The binder covers a largely helical surface of the bacterial chaperone TorD, where leucines and alanines offer nonpolar ground between charged side chains. All structures and binding effects here are computed estimates that only experiments could confirm.

The TorD target sequence: MVPTDMSTAKIGQLAATAGSLLLNEPDYGLQDTLQRAGYSVAGERQVRQLFFDRLGIPQSGLYLPPYEHVFRKRELIDGIWHFPPARYDGALAVEQVYRVLGFQRDEVSVSPLFSGANIPGDHLGLMLVFTGLALQGIAADDDGNMALRAAINSFIQEHLGEWVDVFCESLPLSDTNGYLGALADAVKEASDLLKKWCTDNMRVGLPTAYANAH

The starting 92-residue minibinder: SSGYTEAELAKMSLLQQLHVAQQDEIERNRKPANRQIRRPRARVQIDEAEGLVDELMIVFQDGPNPAVEAKLLAVLAGHADLLKAVDEINDD

Co-folded model of the target and the binder:
Amino acid sequence: MVPTDMSTAKIGQLAATAGSLLLNEPDYGLQDTLQRAGYSVAGERQVRQLFFDRLGIPQSGLYLPPYEHVFRKRELIDGIWHFPPARYDGALAVEQVYRVLGFQRDEVSVSPLFSGANIPGDHLGLMLVFTGLALQGIAADDDGNMALRAAINSFIQEHLGEWVDVFCESLPLSDTNGYLGALADAVKEASDLLKKWCTDNMRVGLPTAYANAH
Amino acid sequence: SSGYTEAELAKMSLLQQLHVAQQDEIERNRKPANRQIRRPRARVQIDEAEGLVDELMIVFQDGPNPAVEAKLLAVLAGHADLLKAVDEINDD
Repeated sequence: MVPTDMSTAKIGQLAATAGSLLLNEPDYGLQDTLQRAGYSVAGERQVRQLFFDRLGIPQSGLYLPPYEHVFRKRELIDGIWHFPPARYDGALAVEQVYRVLGFQRDEVSVSPLFSGANIPGDHLGLMLVFTGLALQGIAADDDGNMALRAAINSFIQEHLGEWVDVFCESLPLSDTNGYLGALADAVKEASDLLKKWCTDNMRVGLPTAYANAH
Repeated sequence: SSGYTEAELAKMSLLQQLHVAQQDEIERNRKPANRQIRRPRARVQIDEAEGLVDELMIVFQDGPNPAVEAKLLAVLAGHADLLKAVDEINDD
């Protein structure tokens, strides 16, 4: 049976969920779901420790910086990825898009680890929540809001590109069947759905844009 | 109480199952008062959108893809027109 294409609204909902998982400490519902899906999840305290060490605390020896401007500057040295420090002004382009399109990033539910830190707007979790809300907004418009479709297509291609795959590949430590492995799989699924949406959206918009250009 | 059976959940992808769990948690913790996204004033948004169009033009001038910049500018112009229409209705 060929899978049915997923709606723009549903892709948006799933992208926002994936973003939330990167921005928030795991809860009881997450752990039950991971167990049902066949992941071997450690105790609640250990899972929270992994979130803090891998995603929340830059000084951790296990920290993986979840920022586009940092990941784009990654260097492979002796088989190990090295990252520059995050910059407060590293996400100006992304933050301008948020401002213009009315994305209120301060209303996104985030872990207390992030609320007191002026994290850059190109945090993968924030960009996934933003993209998810934008897709839901596109889906609510009967005509599909061609202008917003083009902007979000461009945003995904520019900011949620190849580096997200590297992030997902890097996120699990040695335990790909644990919490971080499941988180990587969820984010990878969201990324793949967004890339497929861009391909499908280009087909819908391209014939019109092409005809007008000629 | 998601309303899905274990068999139905098992057919879903991981991310779909995580979304269901997230919605169940939100529903379980729902309070009588509606969550309200604080709406910015439409007039302030319109003025900022016009300024941001100019700023985005500058930021994307040095970007790697002029076609992306052109698309974003077209979208921002369309949004500014939409925000102007909302402002004419008058926000309360």

Every mutation is in the binder, and each design is compared with the parent, the best design up to that point.

Q: Early in the binder's second helix, Leu15 nestles against target Ala18 and Ala190, while His19 hydrogen-bonds to target Thr17. Should Leu15Tyr with His19Leu be avoided?

A: Yes, predicted binding drops. The variant cannot be placed reliably, so its contacts are unknown. Tyrosine may be too bulky, and leucine cannot make histidine's side-chain hydrogen bond.

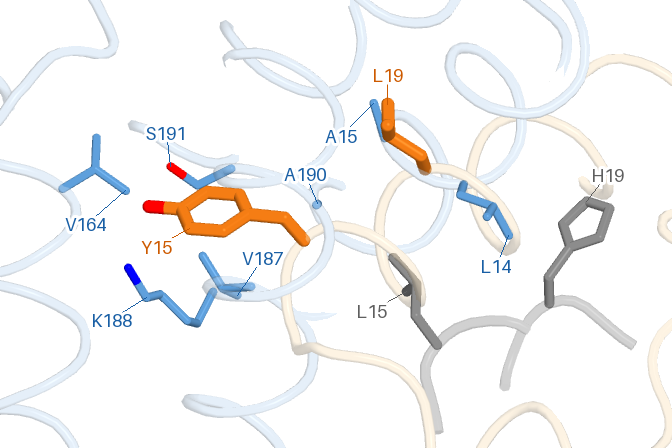
Leu15Tyr and His19Leu, overlaid on the parent's pose near target Leu14 and Ala190, with old side chains gray, new ones orange and target residues blue. Dashes in these pictures mark polar contacts in a single prediction; the text goes by what most predictions agree on, which may be fewer bonds.

Q: Binder Gln16 touches target Leu14, while Val75, in the fourth helix, has no lasting target contact. True or false: Gln16Asp with Val75Ala would cost some binding.

A: False; predicted binding is retained, and the parent stays. The pose shifts, and Ala75 finds no partner. Asp16 forms a salt bridge with target Lys10 but sits near target Glu189, so attraction and repulsion may cancel.

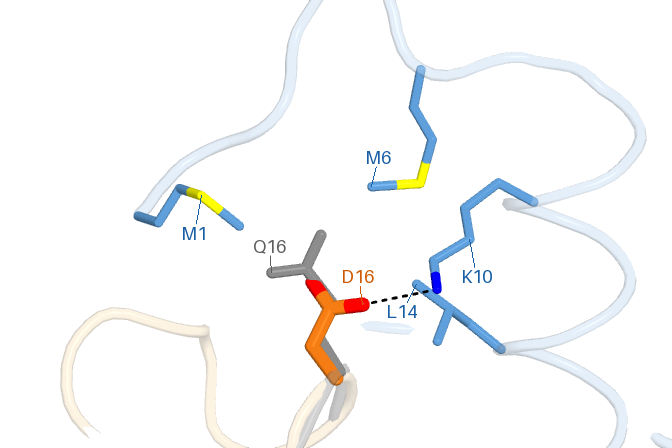
Gln16Asp beside target Met6, Lys10 and Leu14.

Q: Binder Gln22 hydrogen-bonds to target Thr17 and Ser20, while Phe60, in the third helix, has no regular partner. What happens to affinity with Gln22Met and Phe60Met?

A: Predicted affinity rises, and this becomes the parent. In a shifted pose, Met22 lies against target Thr17, Leu21 and Leu30, while Met60 makes no stable contact. A flexible nonpolar chain plausibly suits those leucines, though neither mutation is tested alone.

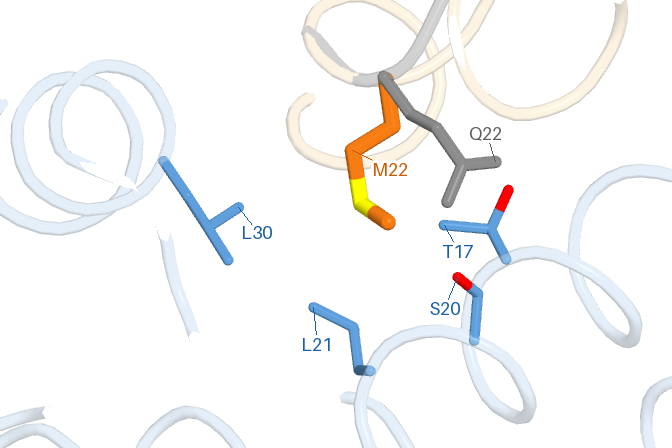
Gln22Met among target Thr17, Ser20, Leu21 and Leu30.

Q: Binder Gln16 touches target Leu14, and Pro40, farther along the second helix, touches target Leu101. Should Gln16Arg with Pro40Ile be avoided?

A: No, the pair greatly boosts predicted binding and is carried forward. The pose moves again. Arg16 still touches target Leu14, while Ile40 reaches target Phe130, Leu133, Ala134 and Leu148. Filling this hydrophobic patch and removing a helix-disrupting proline are likely reasons, although Arg16 may contribute.

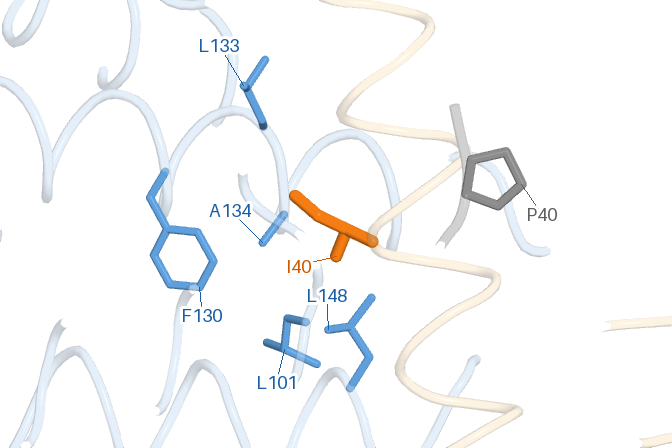
Pro40Ile near target Leu101, Phe130, Leu133 and Leu148, with the old binder overlaid on the new pose.

Q: Binder Leu9, in the first helix, rests against target Arg36, and binder Leu14 against target Tyr39 and Ala182. True or false: Leu9Phe with Leu14Lys would cost some binding.

A: True, the prediction is weaker binding. Phe9 meets target Thr33 and Arg36. Lys14 hydrogen-bonds to the backbone of target Ala37 but leaves Ala182, and binder Ala10 and Gln17 lose Arg36. The leucines may simply fit this corner better.

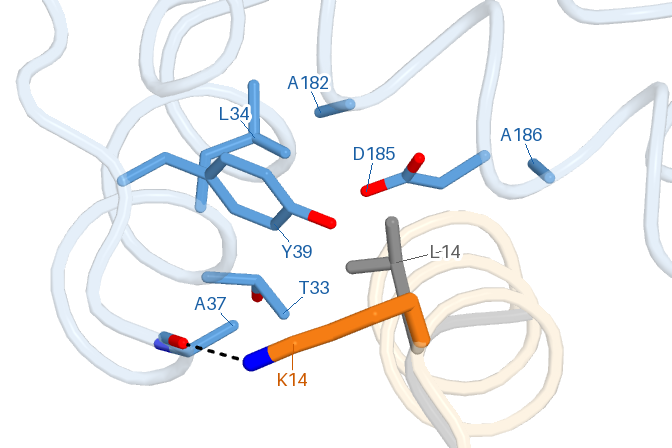
Leu14Lys near target Ala37, Tyr39 and Ala182.

Q: Binder Glu6 and Arg35 form salt bridges with target Arg36 and Glu107, respectively, and binder Arg43 hydrogen-bonds to the backbone of target Val100. What happens to affinity with Glu6Tyr, Arg35Tyr and Arg43Ala?

A: Computed affinity falls. Tyr6 leans on target Arg36, Tyr35 has no partner, and Ala43 keeps only a contact with target Leu101. Losing the charge pairs and the hydrogen bond probably outweighs what remains.

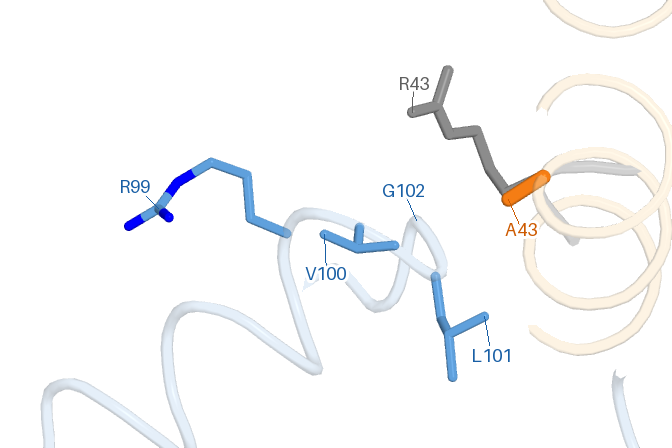
Arg43Ala beside target Val100, Leu101 and Gly102.

Q: Binder Glu6 and Arg35 still pair with target Arg36 and Glu107. Should Glu6Ser with Arg35Met be avoided?

A: Yes, modelled binding drops. Neither new residue holds on to the target. With binder Arg43 intact this time, the result suggests that at least one of these salt bridges matters.

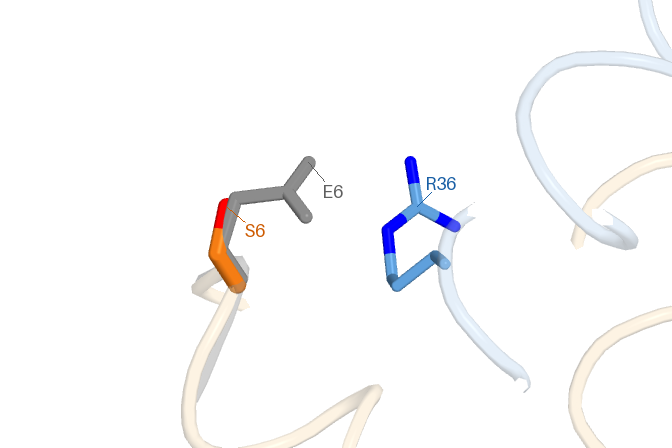
Glu6Ser with target Arg36.

Q: Binder Leu15 contacts target Leu14, Ala18, Ala186, Glu189 and Ala190, while binder Ala33 grazes target Leu133. True or false: Leu15Phe with Ala33Val would cost some binding.

A: True, much of the predicted binding is lost. Val33 still only grazes its neighbor, but Phe15 keeps just target Leu14 and loses the backbone hydrogen bond to Glu189. As with tyrosine earlier, the ring seems too large for this alanine-lined site.

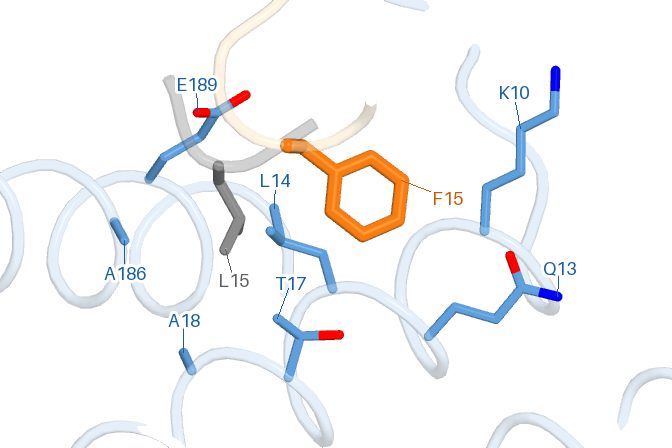
Leu15Phe near target Leu14, Ala18, Ala186 and Glu189.

Q: Binder Leu14 touches target Tyr39 and Ala182, while binder Arg39 lies along target Gly102 and Gln104 and pairs with Glu107. What happens to affinity with Leu14Met and Arg39Asn?

A: Affinity is expected to fall. Met14 keeps leucine's partners and adds target Asp185. Asn39 hydrogen-bonds to the backbone of target Gly102 but, being short and neutral, cannot replace the salt bridge, which may explain the decline.

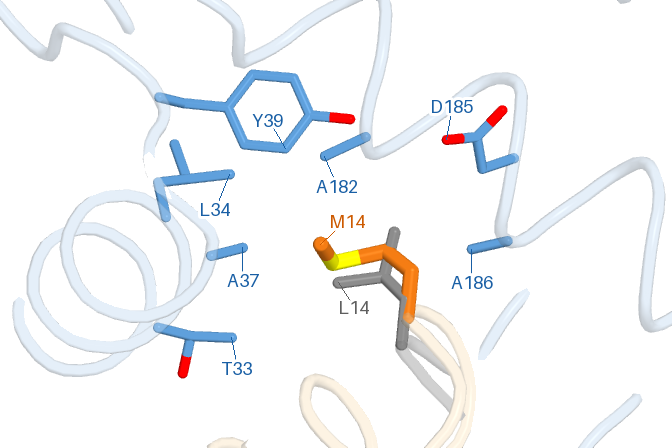
Leu14Met near target Tyr39, Ala182 and Asp185.

Q: Binder Leu9 touches target Arg36, while binder Pro32 brushes target Glu107 and Arg39 pairs with it. Should Leu9Ile, Pro32Leu and Arg39Phe together be avoided?

A: Yes, predicted binding drops sharply. Leu32 reaches target Glu107 and Leu133, and Phe39 meets target Leu101 and Gly102, but its salt bridge is gone. Binder Ile9, Glu6, Ala10 and Gln17 all lose target Arg36. The new nonpolar contacts apparently cannot offset these losses.

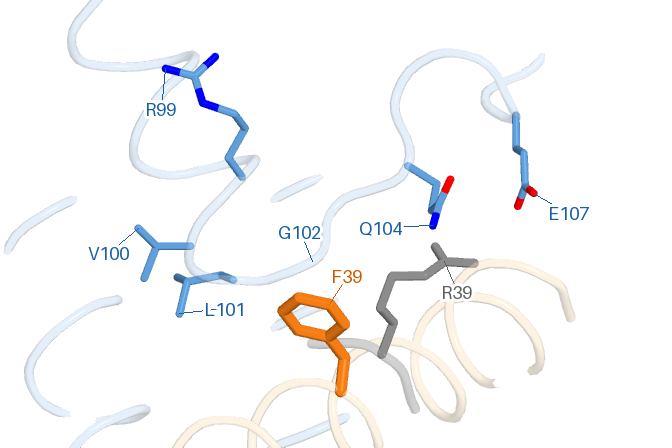
Arg39Phe near target Leu101, Gly102 and Glu107.

Q: Binder Leu14 touches target Tyr39 and Ala182, and binder Val44 sits against target Leu101, Ala147 and Leu148. True or false: Leu14Arg with Val44His would cost some binding.

A: True, computed binding weakens. Arg14 hydrogen-bonds to target Tyr39, and His44 to the backbone of target Leu148, but His44 leaves Leu101 and several binder contacts with target Arg36 disappear. The new hydrogen bonds may not repay placing polar groups against nonpolar surface.

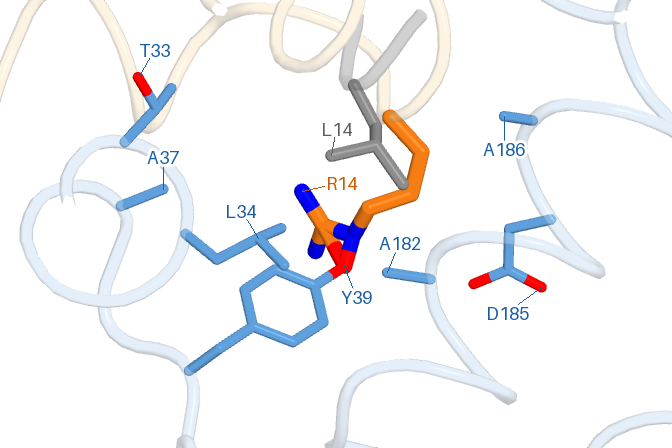
Leu14Arg near target Tyr39, Ala182 and Asp185.

Q: Binder Glu6 pairs with target Arg36, Glu25 sits near the like-charged target Asp27, and Ile37 touches target Leu133 and Gln136. What happens to affinity with Glu6Asn, Glu25Met and Ile37Leu?

A: Predicted affinity falls. Met25 removes the repulsion and meets target Asn24, and Leu37 trades target Leu133 for Gly137. Asn6 only skims target Arg36, so the missing salt bridge is again a suspect.

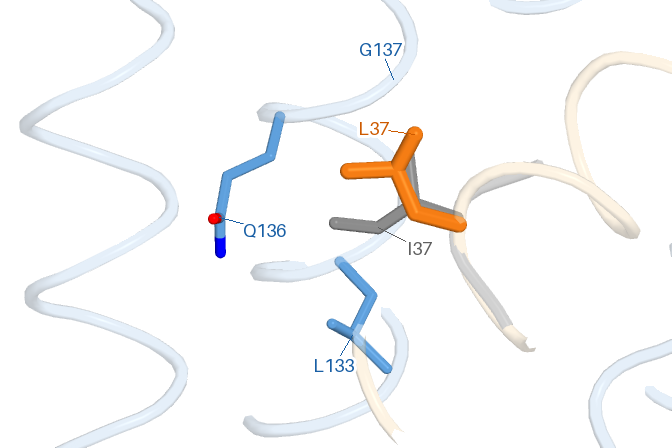
Ile37Leu beside target Leu133, Gln136 and Gly137.

Q: Binder Leu9 touches target Arg36, and binder Val44 touches target Leu101, Ala147 and Leu148. Should Leu9Val with Val44Pro be avoided?

A: Yes, modelled binding declines. Val9 appears too short to reach its partner. Pro44 loses target Ala147 and may distort the helix, since neighboring Arg43 loses its hydrogen bond to target Val100.

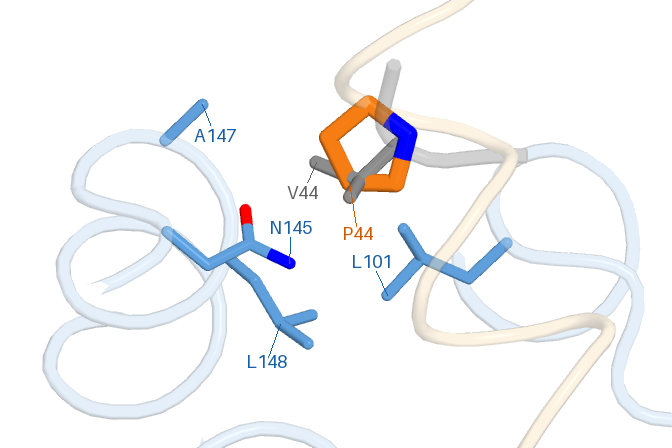
Val44Pro near target Leu101, Ala147 and Leu148.

Q: Binder Leu9 rests against target Arg36, and Leu18, in the second helix, against target Leu21 and Thr33. True or false: Leu9Phe with Leu18Pro would cost some binding.

A: True, and the predicted loss is large. Neither new residue stays in touch with the target, and the salt bridge from binder Glu6 breaks. Phe9 did reach the target in an earlier design, which points toward proline disturbing the helix.

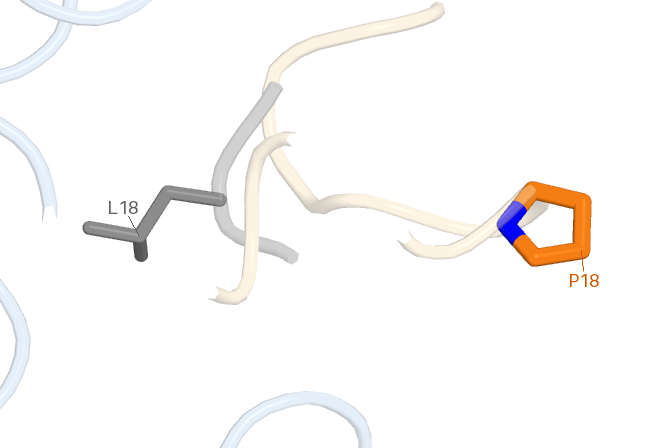
Leu18Pro, with the old binder overlaid on the new pose and no target residues drawn.

Q: Binder Leu14 touches target Tyr39, Leu15 sits against target Ala18 and Ala190, and Leu18 touches target Leu21 and Thr33. What happens to affinity with Leu14Phe, Leu15Ser and Leu18Phe?

A: Computed affinity falls steeply. Both rings reach additional target residues, including Leu30. Ser15 hydrogen-bonds to target Glu189 but gives up most of leucine's nonpolar contacts, and the hold on target Arg36 loosens. Extra bulk nearby does not seem to compensate.

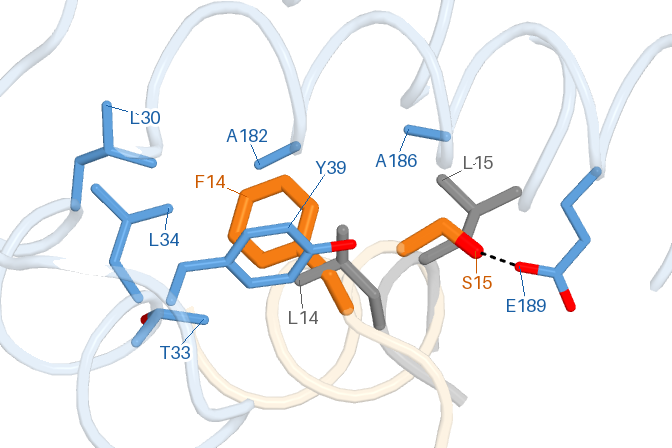
Leu14Phe and Leu15Ser near target Leu30, Tyr39, Ala186 and Glu189.

Q: Binder Asn29 grazes target Ser109, Arg43 hydrogen-bonds to the backbone of target Val100, and Asp47 lies against that valine. Should Asn29His, Arg43Asn and Asp47Leu together be avoided?

A: No, they boost predicted binding and make the new parent. His29 settles against target Ser109, Asn43 preserves the hydrogen bond, and Leu47 only brushes target Val100. Binder Ile40 also gains target Leu101. Removing charges beside nonpolar surface may help, but the contacts single out no mutation.

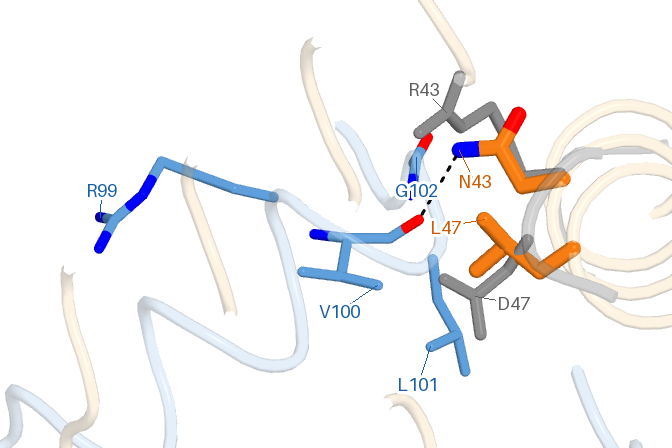
Arg43Asn and Asp47Leu beside target Arg99, Val100 and Leu101.

Q: Binder Ile37 touches target Leu133 and Gln136, and binder Val44 touches target Leu101, Ala147 and Leu148. True or false: Ile37Leu with Val44Leu would cost some binding.

A: False; predicted binding is about the same, and the parent stays. Leu37 exchanges target Leu133 for Gly137, while Leu44 keeps target Leu101 and Leu148. Both sites seem to tolerate a similar nonpolar side chain.

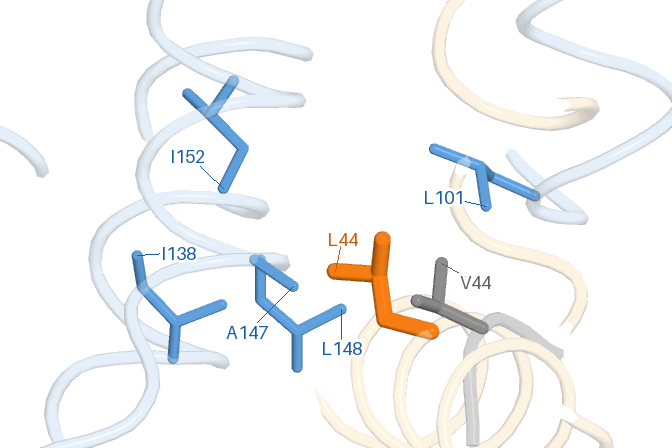
Val44Leu near target Leu101, Ala147 and Leu148.

The best design overall carries Gln16Arg, Gln22Met, Asn29His, Pro40Ile, Arg43Asn, Asp47Leu and Phe60Met. It is predicted to bind far better than the start, with a confidently modelled interface.

Its sequence: SSGYTEAELAKMSLLRQLHVAMQDEIERHRKPANRQIRRIRANVQILEAEGLVDELMIVMQDGPNPAVEAKLLAVLAGHADLLKAVDEINDD

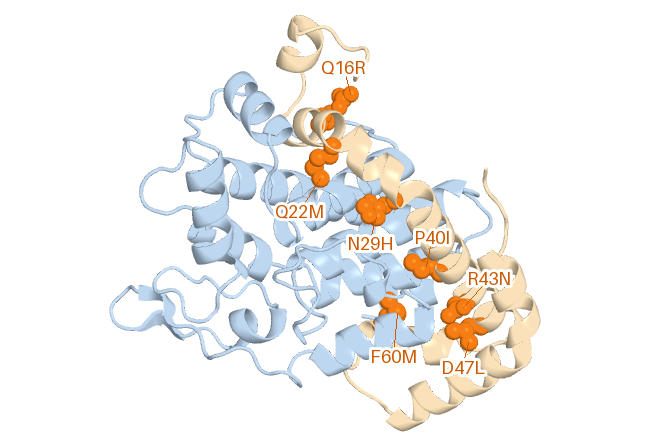
The final complex, with the target pale blue, the binder pale orange and side chains that differ from the start as orange spheres.

The predictions favor a long binder helix that presents nonpolar side chains to two target patches. At the first, they favor leucines at binder positions 14, 15 and 18 and methionine at 22, facing target Ala18, Leu21, Tyr39 and Ala190. At the second, they favor isoleucine at 40 and aliphatic residues at 37 and 44, facing target Leu101, Phe130, Leu133 and Leu148. In the final model, binder Met60 extends this patch to target Val97 and Phe155.

Around these patches, the favored designs keep binder Glu6 and Leu9 against target Arg36, and binder Arg35 and Arg39 paired with target Glu107. Binder His19 hydrogen-bonds to target Thr17, and either arginine or asparagine at 43 bonds to the backbone of target Val100.

The predictions discourage rings or serine at binder position 15, positive charges at 14, prolines at 18 or 44, and removal of the salt bridges. Because every design changes several residues at once, each single-position preference remains an inference.